# Reading an antibody interface on NsrR, one design at a time

The surface covered by this binder is a mixed patch of helices, strands and loops on NsrR, an HTH-type transcriptional regulator from Pseudomonadota. Greasy side chains lie there beside charged ones, so a binder must satisfy both. NsrR is best known as a repressor that responds to nitric oxide. The sequence used here may be only one domain of it.

Target, NsrR: MRLTLHTDYAFRILMHLTANNESLSTIDQIAKIYNISKNHLVKVVNTLVKAGFVEAIRGKGGGLRLAFKPKEINLGAVVRATEPDFALVECFLPTNSCIISPTCGLKHIFNKAISNFLKELDSYNLHDLSLNKEKIAGIAKI

The binder is an antibody Fv with a heavy chain (HC) and a light chain (LC), each numbered sequentially from its own first residue. Residues marked HC or LC belong to the binder; unmarked ones belong to NsrR.

Starting binder: VH: QVQLVQSGAEVKKPGESVKVSCKASGYNFAKHMHHWVRQAPGQGLEWMGWILPDADSTQYNEKFKGRVTITADKSTSTAYMELSSLRSEDTAVYYCARKDYRLDYWGQGTTVTVSS VL: DIQMTQSPSSLSASVGDRVTITCKASQNIFLNLAWYQQKPGKAPKLLISSISFLESGVPSRFSGSGSGTDFTLTISSLQPEDFATYFCQQGLKGRATFGQGTKVEIK

Folding the sequences together gives this model.
Amino acid sequence: MRLTLHTDYAFRILMHLTANNESLSTIDQIAKIYNISKNHLVKVVNTLVKAGFVEAIRGKGGGLRLAFKPKEINLGAVVRATEPDFALVECFLPTNSCIISPTCGLKHIFNKAISNFLKELDSYNLHDLSLNKEKIAGIAKI
Amino acid sequence: QVQLVQSGAEVKKPGESVKVSCKASGYNFAKHMHHWVRQAPGQGLEWMGWILPDADSTQYNEKFKGRVTITADKSTSTAYMELSSLRSEDTAVYYCARKDYRLDYWGQGTTVTVSS
Amino acid sequence: DIQMTQSPSSLSASVGDRVTITCKASQNIFLNLAWYQQKPGKAPKLLISSISFLESGVPSRFSGSGSGTDFTLTISSLQPEDFATYFCQQGLKGRATFGQGTKVEIK
Repeated sequence: MRLTLHTDYAFRILMHLTANNESLSTIDQIAKIYNISKNHLVKVVNTLVKAGFVEAIRGKGGGLRLAFKPKEINLGAVVRATEPDFALVECFLPTNSCIISPTCGLKHIFNKAISNFLKELDSYNLHDLSLNKEKIAGIAKI
Repeated sequence: QVQLVQSGAEVKKPGESVKVSCKASGYNFAKHMHHWVRQAPGQGLEWMGWILPDADSTQYNEKFKGRVTITADKSTSTAYMELSSLRSEDTAVYYCARKDYRLDYWGQGTTVTVSS
Repeated sequence: DIQMTQSPSSLSASVGDRVTITCKASQNIFLNLAWYQQKPGKAPKLLISSISFLESGVPSRFSGSGSGTDFTLTISSLQPEDFATYFCQQGLKGRATFGQGTKVEIK
């Protein structure tokens, strides 16, 4: 099972904004620091803004910042907002017996496993992942 | 200590304008959004818009588009809300509120009465 | 536009009662729900952010729960100072959309 690049970039953006919460960050700044394609970053930012994890401020002097305190953003909530339906579960359902039956034992087992995976992530927040702000900010100013 | 102090009550006639001030102290004014929310007598809370002084950025509720102007003076740490073409239904208490992720500190409110 | 619908619009309760107020959003608002308390003649006071996160100084008898579109504020044992109007609020896209309010009155 593999989380998408979309989710990986979402966490990088959120950790960057956690470390730099005293100012607004532009997409250009984040793209340069993390060596991420602007096109991919715009799509990920849009997802985070639509889910309300990130505020986008328009105008000169605008940019991005967290919409929640880092302690308020649990990791499971981020994954739920950035992963489109855990398509790998759907891929295991092309078998004759699993596709049609709502009582298929394998489908229920996978749904439980995904639920437990998300519940484990729910016990952690962005504050638990935060690095020393000064160390990250110093690295980012390379 | 965070504090938001608003200008005093106003009585206006229909068609006039009102400008309410909100003076901030105890925090970095320019780095926080300042929201304006009104409450008509016996009614709920109605969001009007916000300003972020450092970004010189605003957003308005479309209901008030063309009638509301929100500004800030960073040198005096003061936000302003101006409502033009007043109507009797604009009679309300007008609040400013600081956003620190949420609207955690509110001004005391400014009563604006619009009557002929 | 996201609509926020509270229920009930008012309720009567006694000191010590368990009080439950619900708030429904017209679409998924993720974690973007806050609860405010307002007493007569006073500005609203923030109680809960991010569905369930109690603000500093808020008594532990207040709790929030819910997900997606359906949210609940609970007061486990009502106190005299809790008679007030309560508002839910969503903050998506920079807006601050409030529910219509729930007035909690002395029975």

No structure or binding result below was measured; all were computed.

In the starting model, the heavy chain covered the strands and a nearby loop. The side chain of HC Lys99 formed a salt bridge with Glu55, HC Leu52 packed on Ile57, and HC Tyr101 lay across Leu66, Ala67, Phe68 and Lys69. The light chain faced the helices: LC Phe30 packed on Ala51 and Ala81, LC Leu31 on Phe53, Phe68 and Ala77, and LC Phe53 on Glu72. Each design below was compared with the parent sequence, meaning the best one found up to that point.

## 1. LC S50Y

The S50Y mutation in CDR-L2 of the light chain was computed to be unfavorable, and the parent sequence stayed as it was. LC Ser50 had packed on Phe68 and Glu72 and hydrogen-bonded to Glu72. The model could not place LC Tyr50 reliably, so its new contacts are unknown. Tyrosine is much larger than serine, and a lack of room is a plausible reason.

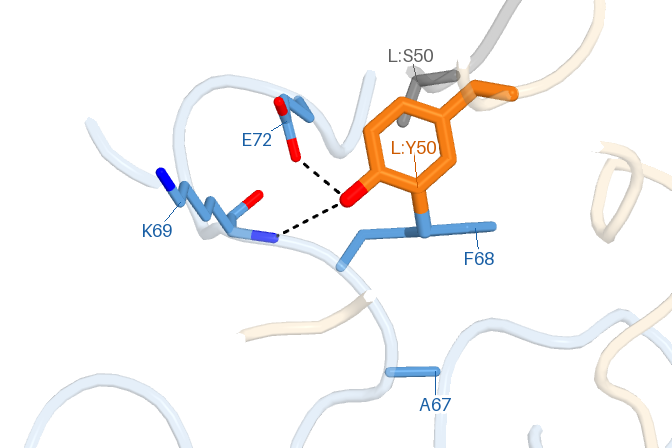
Close-up of LC S50Y near Ala67, Phe68, Lys69 and Glu72, with the old side chain in gray, the new one in orange and the target's residues in blue. Here and below, any dashes link polar atoms that lie close in one sampled model; the discussion ignores those that don't recur across predictions.

## 2. LC N32S/K93R

Together, N32S in CDR-L1 and K93R in CDR-L3 were computed to be favorable, and both mutations were carried into the new parent sequence. The side chain of LC Asn32 had hydrogen-bonded to the backbone of Ala51 and packed on Phe68. LC Ser32 kept only slight contact with Gly52 and Phe68. LC Lys93 had no steady partner, while LC Arg93 made a light contact with Lys50. These contacts do not explain the gain, since more was lost than added, and the pair does not show which mutation mattered.

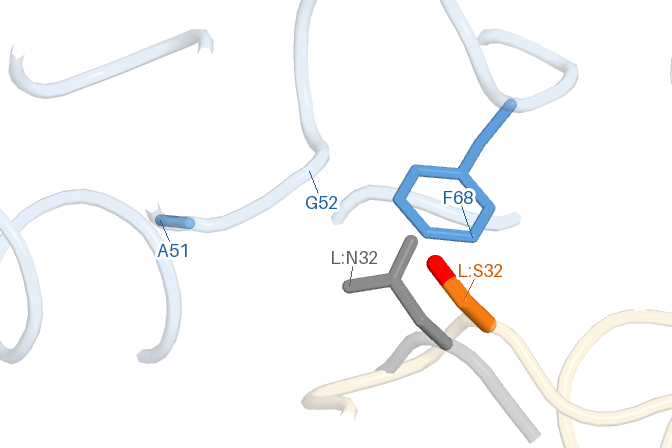
Close-up of LC N32S near Ala51, Gly52 and Phe68.

## 3. HC K99N/Y101R/R102I

This design changed three neighbors in CDR-H3, K99N, Y101R and R102I, and was computed to be strongly unfavorable. The parent sequence was kept. Before the change, HC Lys99 paired with Glu55, HC Tyr101 packed on Leu66 through Lys69, and HC Arg102 packed on Phe68. None of the three replacements could be positioned with confidence. Asparagine has no charge to offer Glu55, which may have contributed, but the three effects cannot be separated.

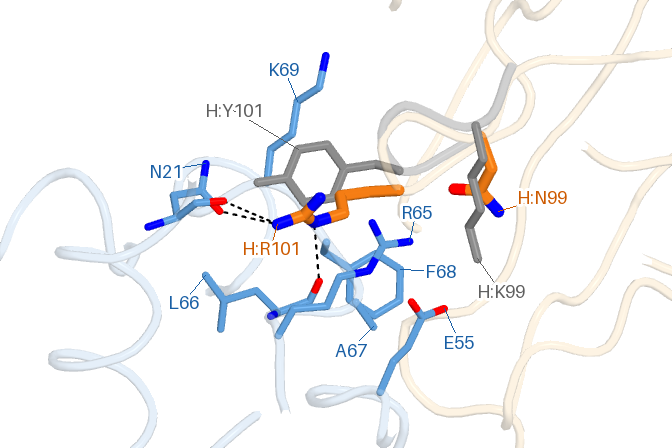
Close-up of HC Y101R and K99N near Asn21, Glu55, Arg65, Leu66, Ala67, Phe68 and Lys69.

## 4. LC S32R

A single mutation, S32R in CDR-L1, was computed to be strongly unfavorable, so LC Ser32 remained in the parent sequence. That serine had only grazed Gly52 and Phe68. Its arginine replacement had no dependable position in the model. Arginine is far bulkier than serine, and this site may have had little space for it.

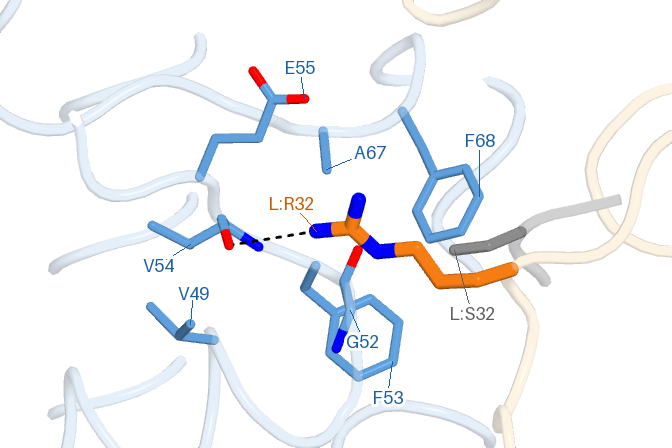
Close-up of LC S32R near Val49, Gly52, Phe53, Val54, Glu55, Ala67 and Phe68.

## 5. HC Y101H with LC S50L/L92E

Y101H in CDR-H3 was combined with S50L in CDR-L2 and L92E in CDR-L3. The set was computed to be strongly unfavorable, and the parent sequence did not change. HC Tyr101 had its broad contact with Leu66, Ala67, Phe68 and Lys69; LC Ser50 packed on Phe68 and Glu72 and hydrogen-bonded to Glu72; LC Leu92 touched Gly52 lightly. The new side chains were not resolved with any certainty. Histidine is smaller and more polar than tyrosine, which may have weakened the greasy contact, yet no single mutation can be blamed.

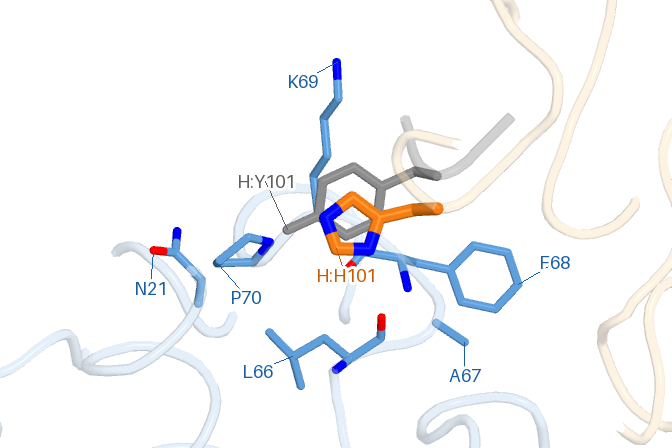
Close-up of HC Y101H near Asn21, Leu66, Ala67, Phe68, Lys69 and Pro70.

## 6. LC F30L

F30L, made alone in CDR-L1, was computed to be strongly unfavorable. The parent sequence kept LC Phe30, which packed on Ala51. No trustworthy placement emerged for LC Leu30. Both side chains are nonpolar, so the loss probably reflects the missing aromatic ring and its larger surface.

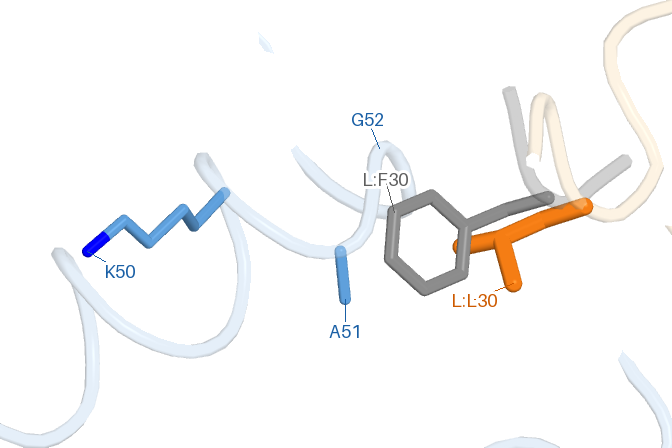
Close-up of LC F30L near Lys50, Ala51 and Gly52.

## 7. LC S49R/F53N/E55D

With S49R at the framework edge of CDR-L2, and F53N and E55D within that loop, the design was computed to be favorable. All three mutations entered the parent sequence. LC Ser49 had hydrogen-bonded to Glu72, whereas LC Arg49 formed a salt bridge with Glu72 and packed on both Glu72 and Lys69, despite sitting near the like charge of Lys69. LC Phe53 had packed on Lys71 and Glu72; LC Asn53 kept only Glu72. LC Glu55 had brushed Lys69, and LC Asp55 had no steady partner. LC Ser50, though unchanged, lost its contacts with Glu72. The opposite charges of arginine and Glu72 may account for some of the gain, but the mutations were not tested separately.

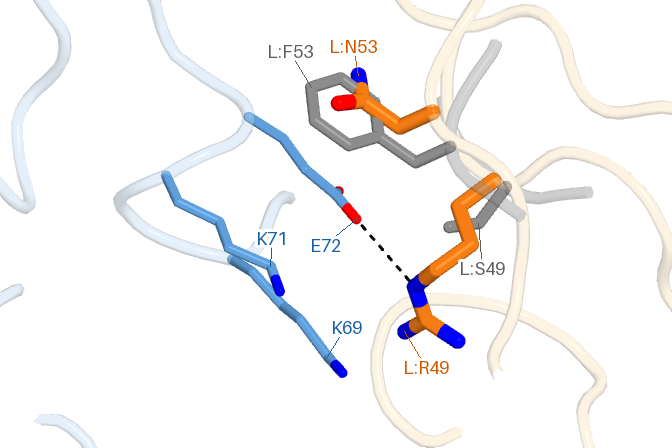
Close-up of LC S49R and F53N near Lys69, Lys71 and Glu72.

## 8. HC S57K with LC L92Q

S57K in CDR-H2 and L92Q in CDR-L3 were together computed to be strongly unfavorable, leaving the parent sequence in place. The side chain of HC Ser57 had hydrogen-bonded to the backbone of Arg58, and LC Leu92 had lightly touched Lys50, Ala51 and Gly52. Where the new lysine and glutamine would sit was left uncertain. A second positive charge near Arg58 is one possible cause, though LC L92Q may have contributed too.

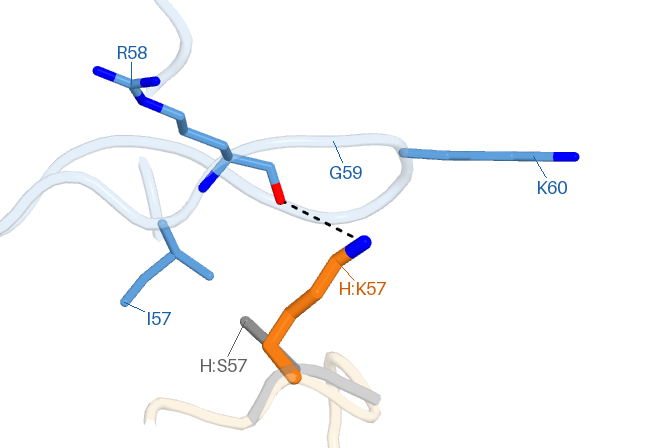
Close-up of HC S57K near Ile57, Arg58, Gly59 and Lys60.

## 9. LC F30W/L31E/S50L

Three light-chain mutations, F30W and L31E in CDR-L1 and S50L in CDR-L2, were computed to be strongly unfavorable as a set. The parent sequence stood. There, LC Phe30 packed on Ala51 and Ala81, LC Leu31 on Phe53, Phe68 and Ala77, and LC Ser50 on Phe68. The model gave no firm position for any replacement. Glutamate would bring a charge into the nonpolar surroundings of LC Leu31, a likely problem, but the design cannot say how much each mutation cost.

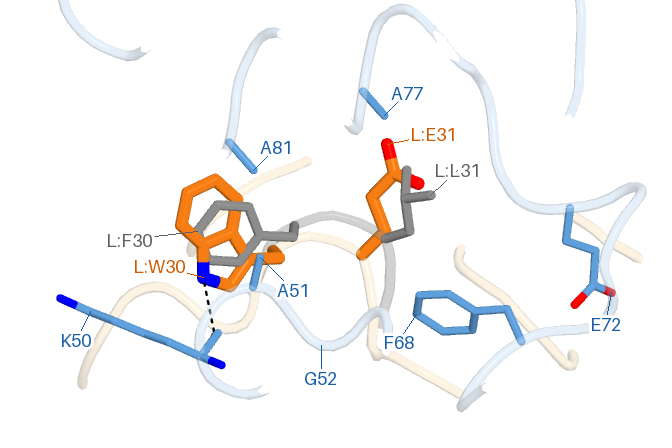
Close-up of LC F30W and L31E near Lys50, Ala51, Gly52, Phe68, Glu72, Ala77 and Ala81.

## 10. LC R49K

R49K, a single framework mutation that preserved the positive charge, was computed to be strongly unfavorable. LC Arg49 therefore stayed in the parent sequence. This time the new residue was placed: LC Lys49 kept the salt bridge with Glu72 and the nearby like charge of Lys69, but lost the packing on both. Arginine's larger charged group may have helped it cover these residues. Even so, the contact change looks small beside the predicted loss.

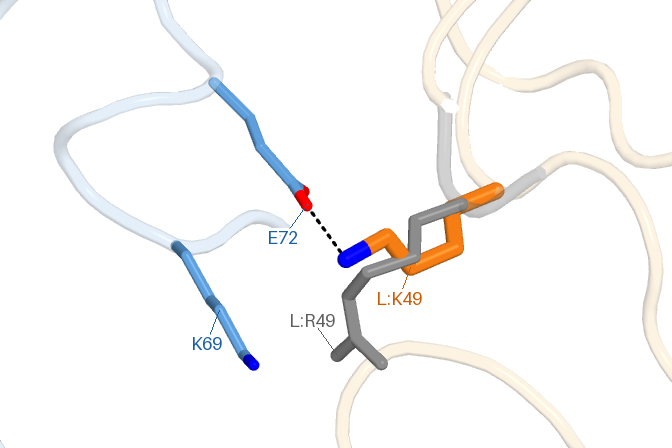
Close-up of LC R49K near Lys69 and Glu72.

## 11. HC A55Y with LC S32Y/S50I

A55Y in CDR-H2, S32Y in CDR-L1 and S50I in CDR-L2 were jointly computed to be strongly unfavorable, and none was adopted into the parent sequence. HC Ala55 had packed on Gly61, LC Ser32 had skimmed Ala51, Gly52 and Phe68, and LC Ser50 had packed on Phe68. All three new side chains lacked a reliable placement. Each was bulkier than the one it replaced, so crowding is a reasonable inference, with no way to tell at which site.

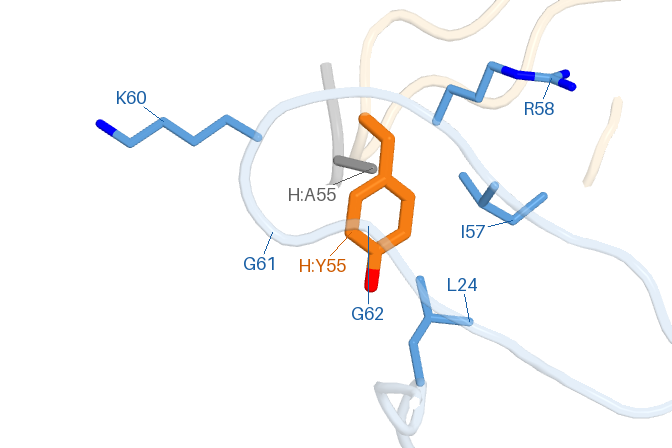
Close-up of HC A55Y near Leu24, Ile57, Arg58, Lys60, Gly61 and Gly62.

## 12. HC Y101E with LC F30L

Y101E in CDR-H3, paired with F30L in CDR-L1, was computed to be strongly unfavorable. The parent sequence kept HC Tyr101, with its contacts from Leu66 to Lys69, and LC Phe30, packed on Ala51 and Ala81. Neither new side chain was positioned credibly. LC F30L had already been strongly unfavorable alone in an earlier parent, so this result says little about HC Y101E itself.

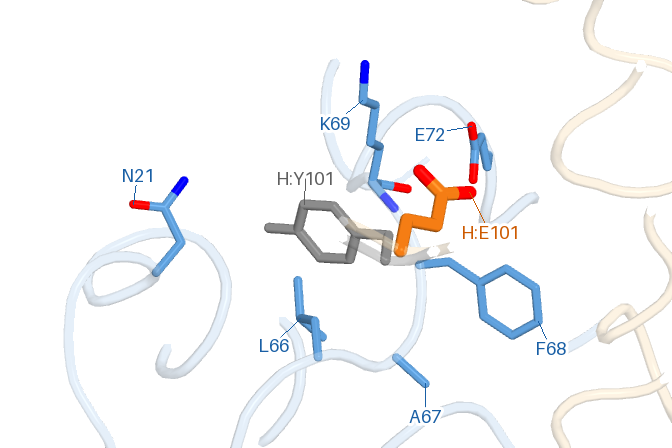
Close-up of HC Y101E, laid onto the earlier design's pose, near Asn21, Leu66, Ala67, Phe68, Lys69 and Glu72.

## 13. LC L31P

L31P, alone in CDR-L1, was computed to be strongly unfavorable, and LC Leu31 was retained in the parent sequence. The leucine had packed on Phe53, Phe68 and Ala77. The position of LC Pro31 could not be trusted. Proline is smaller than leucine, and it may have filled this nonpolar area less well.

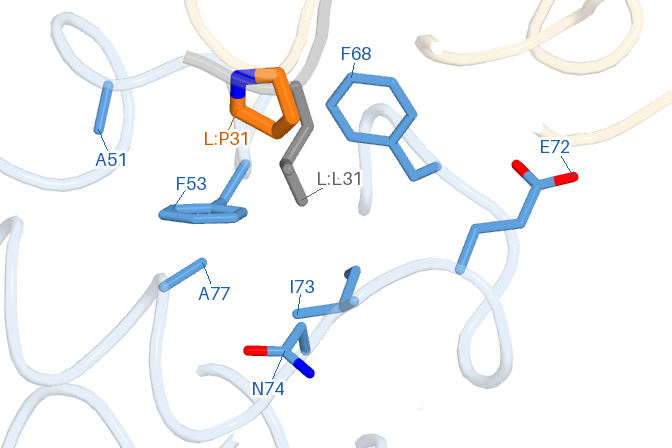
Close-up of LC L31P near Ala51, Phe53, Phe68, Glu72, Ile73, Asn74 and Ala77.

## 14. HC Y101D with LC R49L/S50P

Y101D in CDR-H3, R49L in the light-chain framework and S50P in CDR-L2 were computed to be unfavorable together, so the parent sequence was unaltered. HC Asp101 kept packing on Phe68 and Lys69 and hydrogen-bonded to the backbone of Lys69, but lost Leu66 and Ala67 and sat near the like charge of Glu72. LC Leu49 gave up the salt bridge with Glu72 and packed on Phe68 instead. LC Pro50 packed on Phe68 and Glu72. HC Arg102 shifted from Phe68 to a salt bridge with Glu72, close to the like charge of Lys69. The lost greasy contact and the unfavorable charge at HC 101 may have outweighed the new bonds, but the mutations remain entangled.

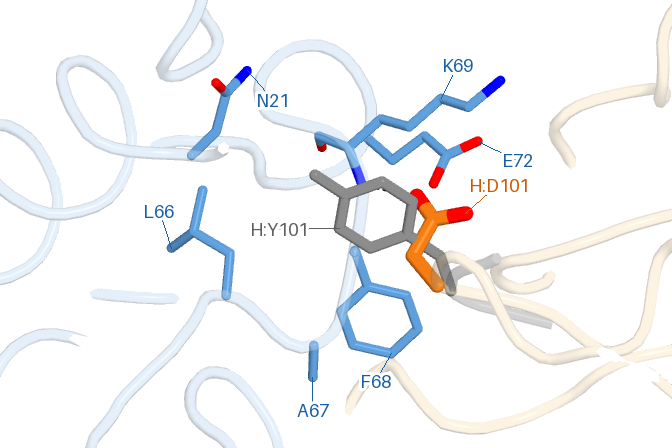
Close-up of HC Y101D near Asn21, Leu66, Ala67, Phe68, Lys69 and Glu72.

## 15. HC S57V

S57V, made alone in CDR-H2, was computed to be unfavorable, and HC Ser57 stayed in the parent sequence. Its side chain had hydrogen-bonded to the backbone of Arg58. HC Val57 packed on Ile57 instead, while LC Phe30 lost its contact with Ala81. Valine's side chain cannot hydrogen-bond, and the new greasy contact apparently did not compensate.

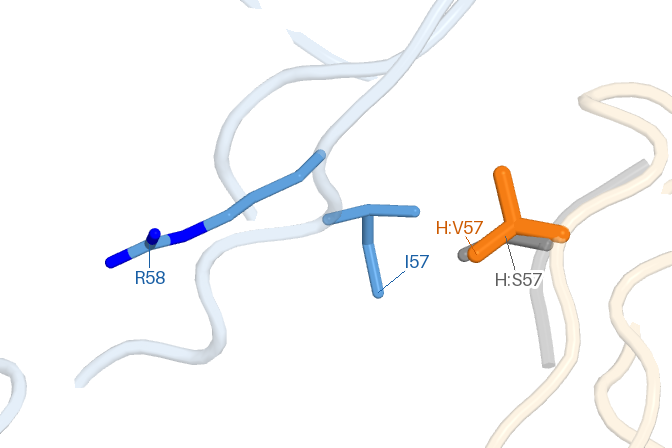
Close-up of HC S57V near Ile57 and Arg58.

## 16. LC N53F

N53F, a single mutation in CDR-L2, was computed to be favorable and became part of the parent sequence. It restored the phenylalanine of the starting binder, now beside LC Arg49 and LC Asp55. LC Asn53 had packed on Glu72 alone; LC Phe53 packed on Lys71 as well. LC Ser50 also regained its packing on Glu72 and its hydrogen bond to it. The broader aromatic side chain probably covered more of the helix surface.

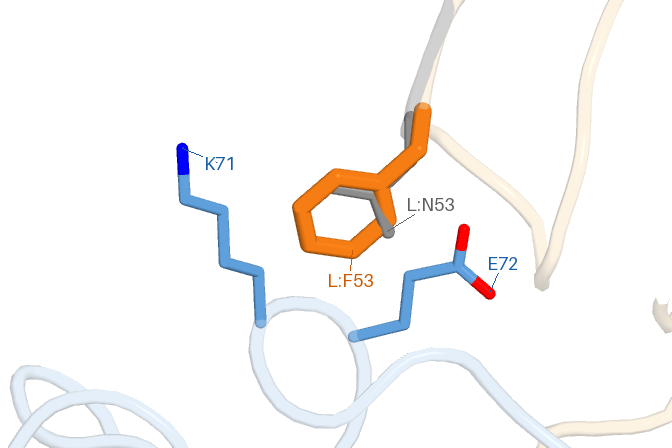
Close-up of LC N53F near Lys71 and Glu72.

## 17. HC Y101V with LC F30D/L92F

Y101V in CDR-H3, F30D in CDR-L1 and L92F in CDR-L3 were computed to be strongly unfavorable in combination, and the parent sequence was kept. HC Tyr101 had packed on Leu66 through Lys69, LC Phe30 on Ala51 and Ala81, and LC Leu92 had lightly met Lys50, Ala51 and Gly52. No replacement settled into a convincing position. Aspartate would put a charge where LC Phe30 met two alanines, a plausible contributor among three.

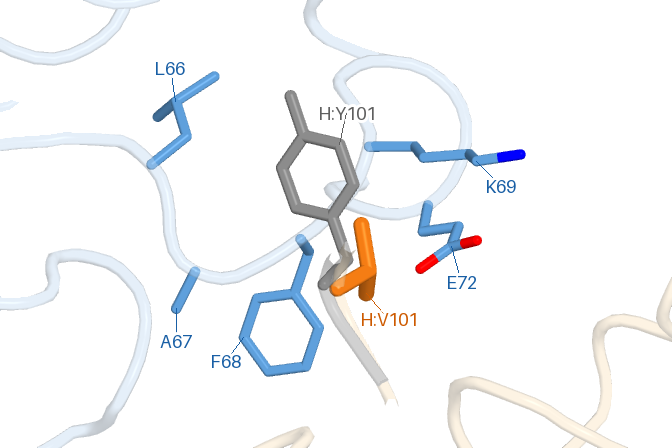
Close-up of HC Y101V, laid onto the earlier design's pose, near Leu66, Ala67, Phe68, Lys69 and Glu72.

## The final design

The best design overall was the one produced by LC N53F. Compared with the starting binder, it carried LC N32S, S49R, E55D and K93R, and its heavy chain was unchanged. It was predicted to bind far better than the start, with moderate confidence in the modelled interface.

Final binder: VH: QVQLVQSGAEVKKPGESVKVSCKASGYNFAKHMHHWVRQAPGQGLEWMGWILPDADSTQYNEKFKGRVTITADKSTSTAYMELSSLRSEDTAVYYCARKDYRLDYWGQGTTVTVSS VL: DIQMTQSPSSLSASVGDRVTITCKASQNIFLSLAWYQQKPGKAPKLLIRSISFLDSGVPSRFSGSGSGTDFTLTISSLQPEDFATYFCQQGLRGRATFGQGTKVEIK

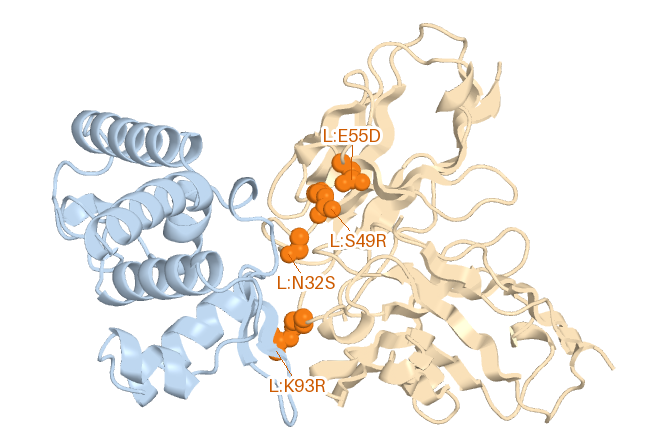
The whole final complex, with NsrR in pale blue, the binder in pale orange and the side chains that differ from the start as orange spheres.

## What this surface asks of a binder

On the heavy chain, the predictions favor keeping an aromatic tyrosine at HC 101, where it spans Leu66 to Lys69. Arginine, histidine, glutamate, aspartate and valine all appeared there in unfavorable designs, though never alone. HC Lys99 supplies a positive charge for Glu55, and HC Arg102 reaches the Ala67 backbone and Phe68; both were changed only in one joint design, so their separate worth is unproven. HC 57 favors a small side chain able to hydrogen-bond to the Arg58 backbone, as the valine result showed directly.

On the light chain, the clearest needs are nonpolar. Phenylalanine at LC 30 suits Ala51 and Ala81, and even leucine was strongly unfavorable there. Leucine at LC 31 suits Phe53, Phe68 and Ala77, with proline strongly unfavorable. At LC 53, phenylalanine was favored over asparagine in a direct comparison, beside Lys71 and Glu72.

LC 49 favors arginine near Glu72. Lysine was strongly unfavorable despite its matching charge, so charge alone is not enough. LC 32 and LC 50 favor small serine: arginine at the first and tyrosine at the second were unfavorable alone, and other large side chains fared no better in combination. The benefits of LC Asp55 and LC Arg93 were never isolated.

The predictions therefore advise against bulk at LC 32 and LC 50, against charge in the greasy contacts of LC 30 and LC 31, and against trading away HC Tyr101. The charge warnings rest on combined designs and deserve more caution than the single-mutation results.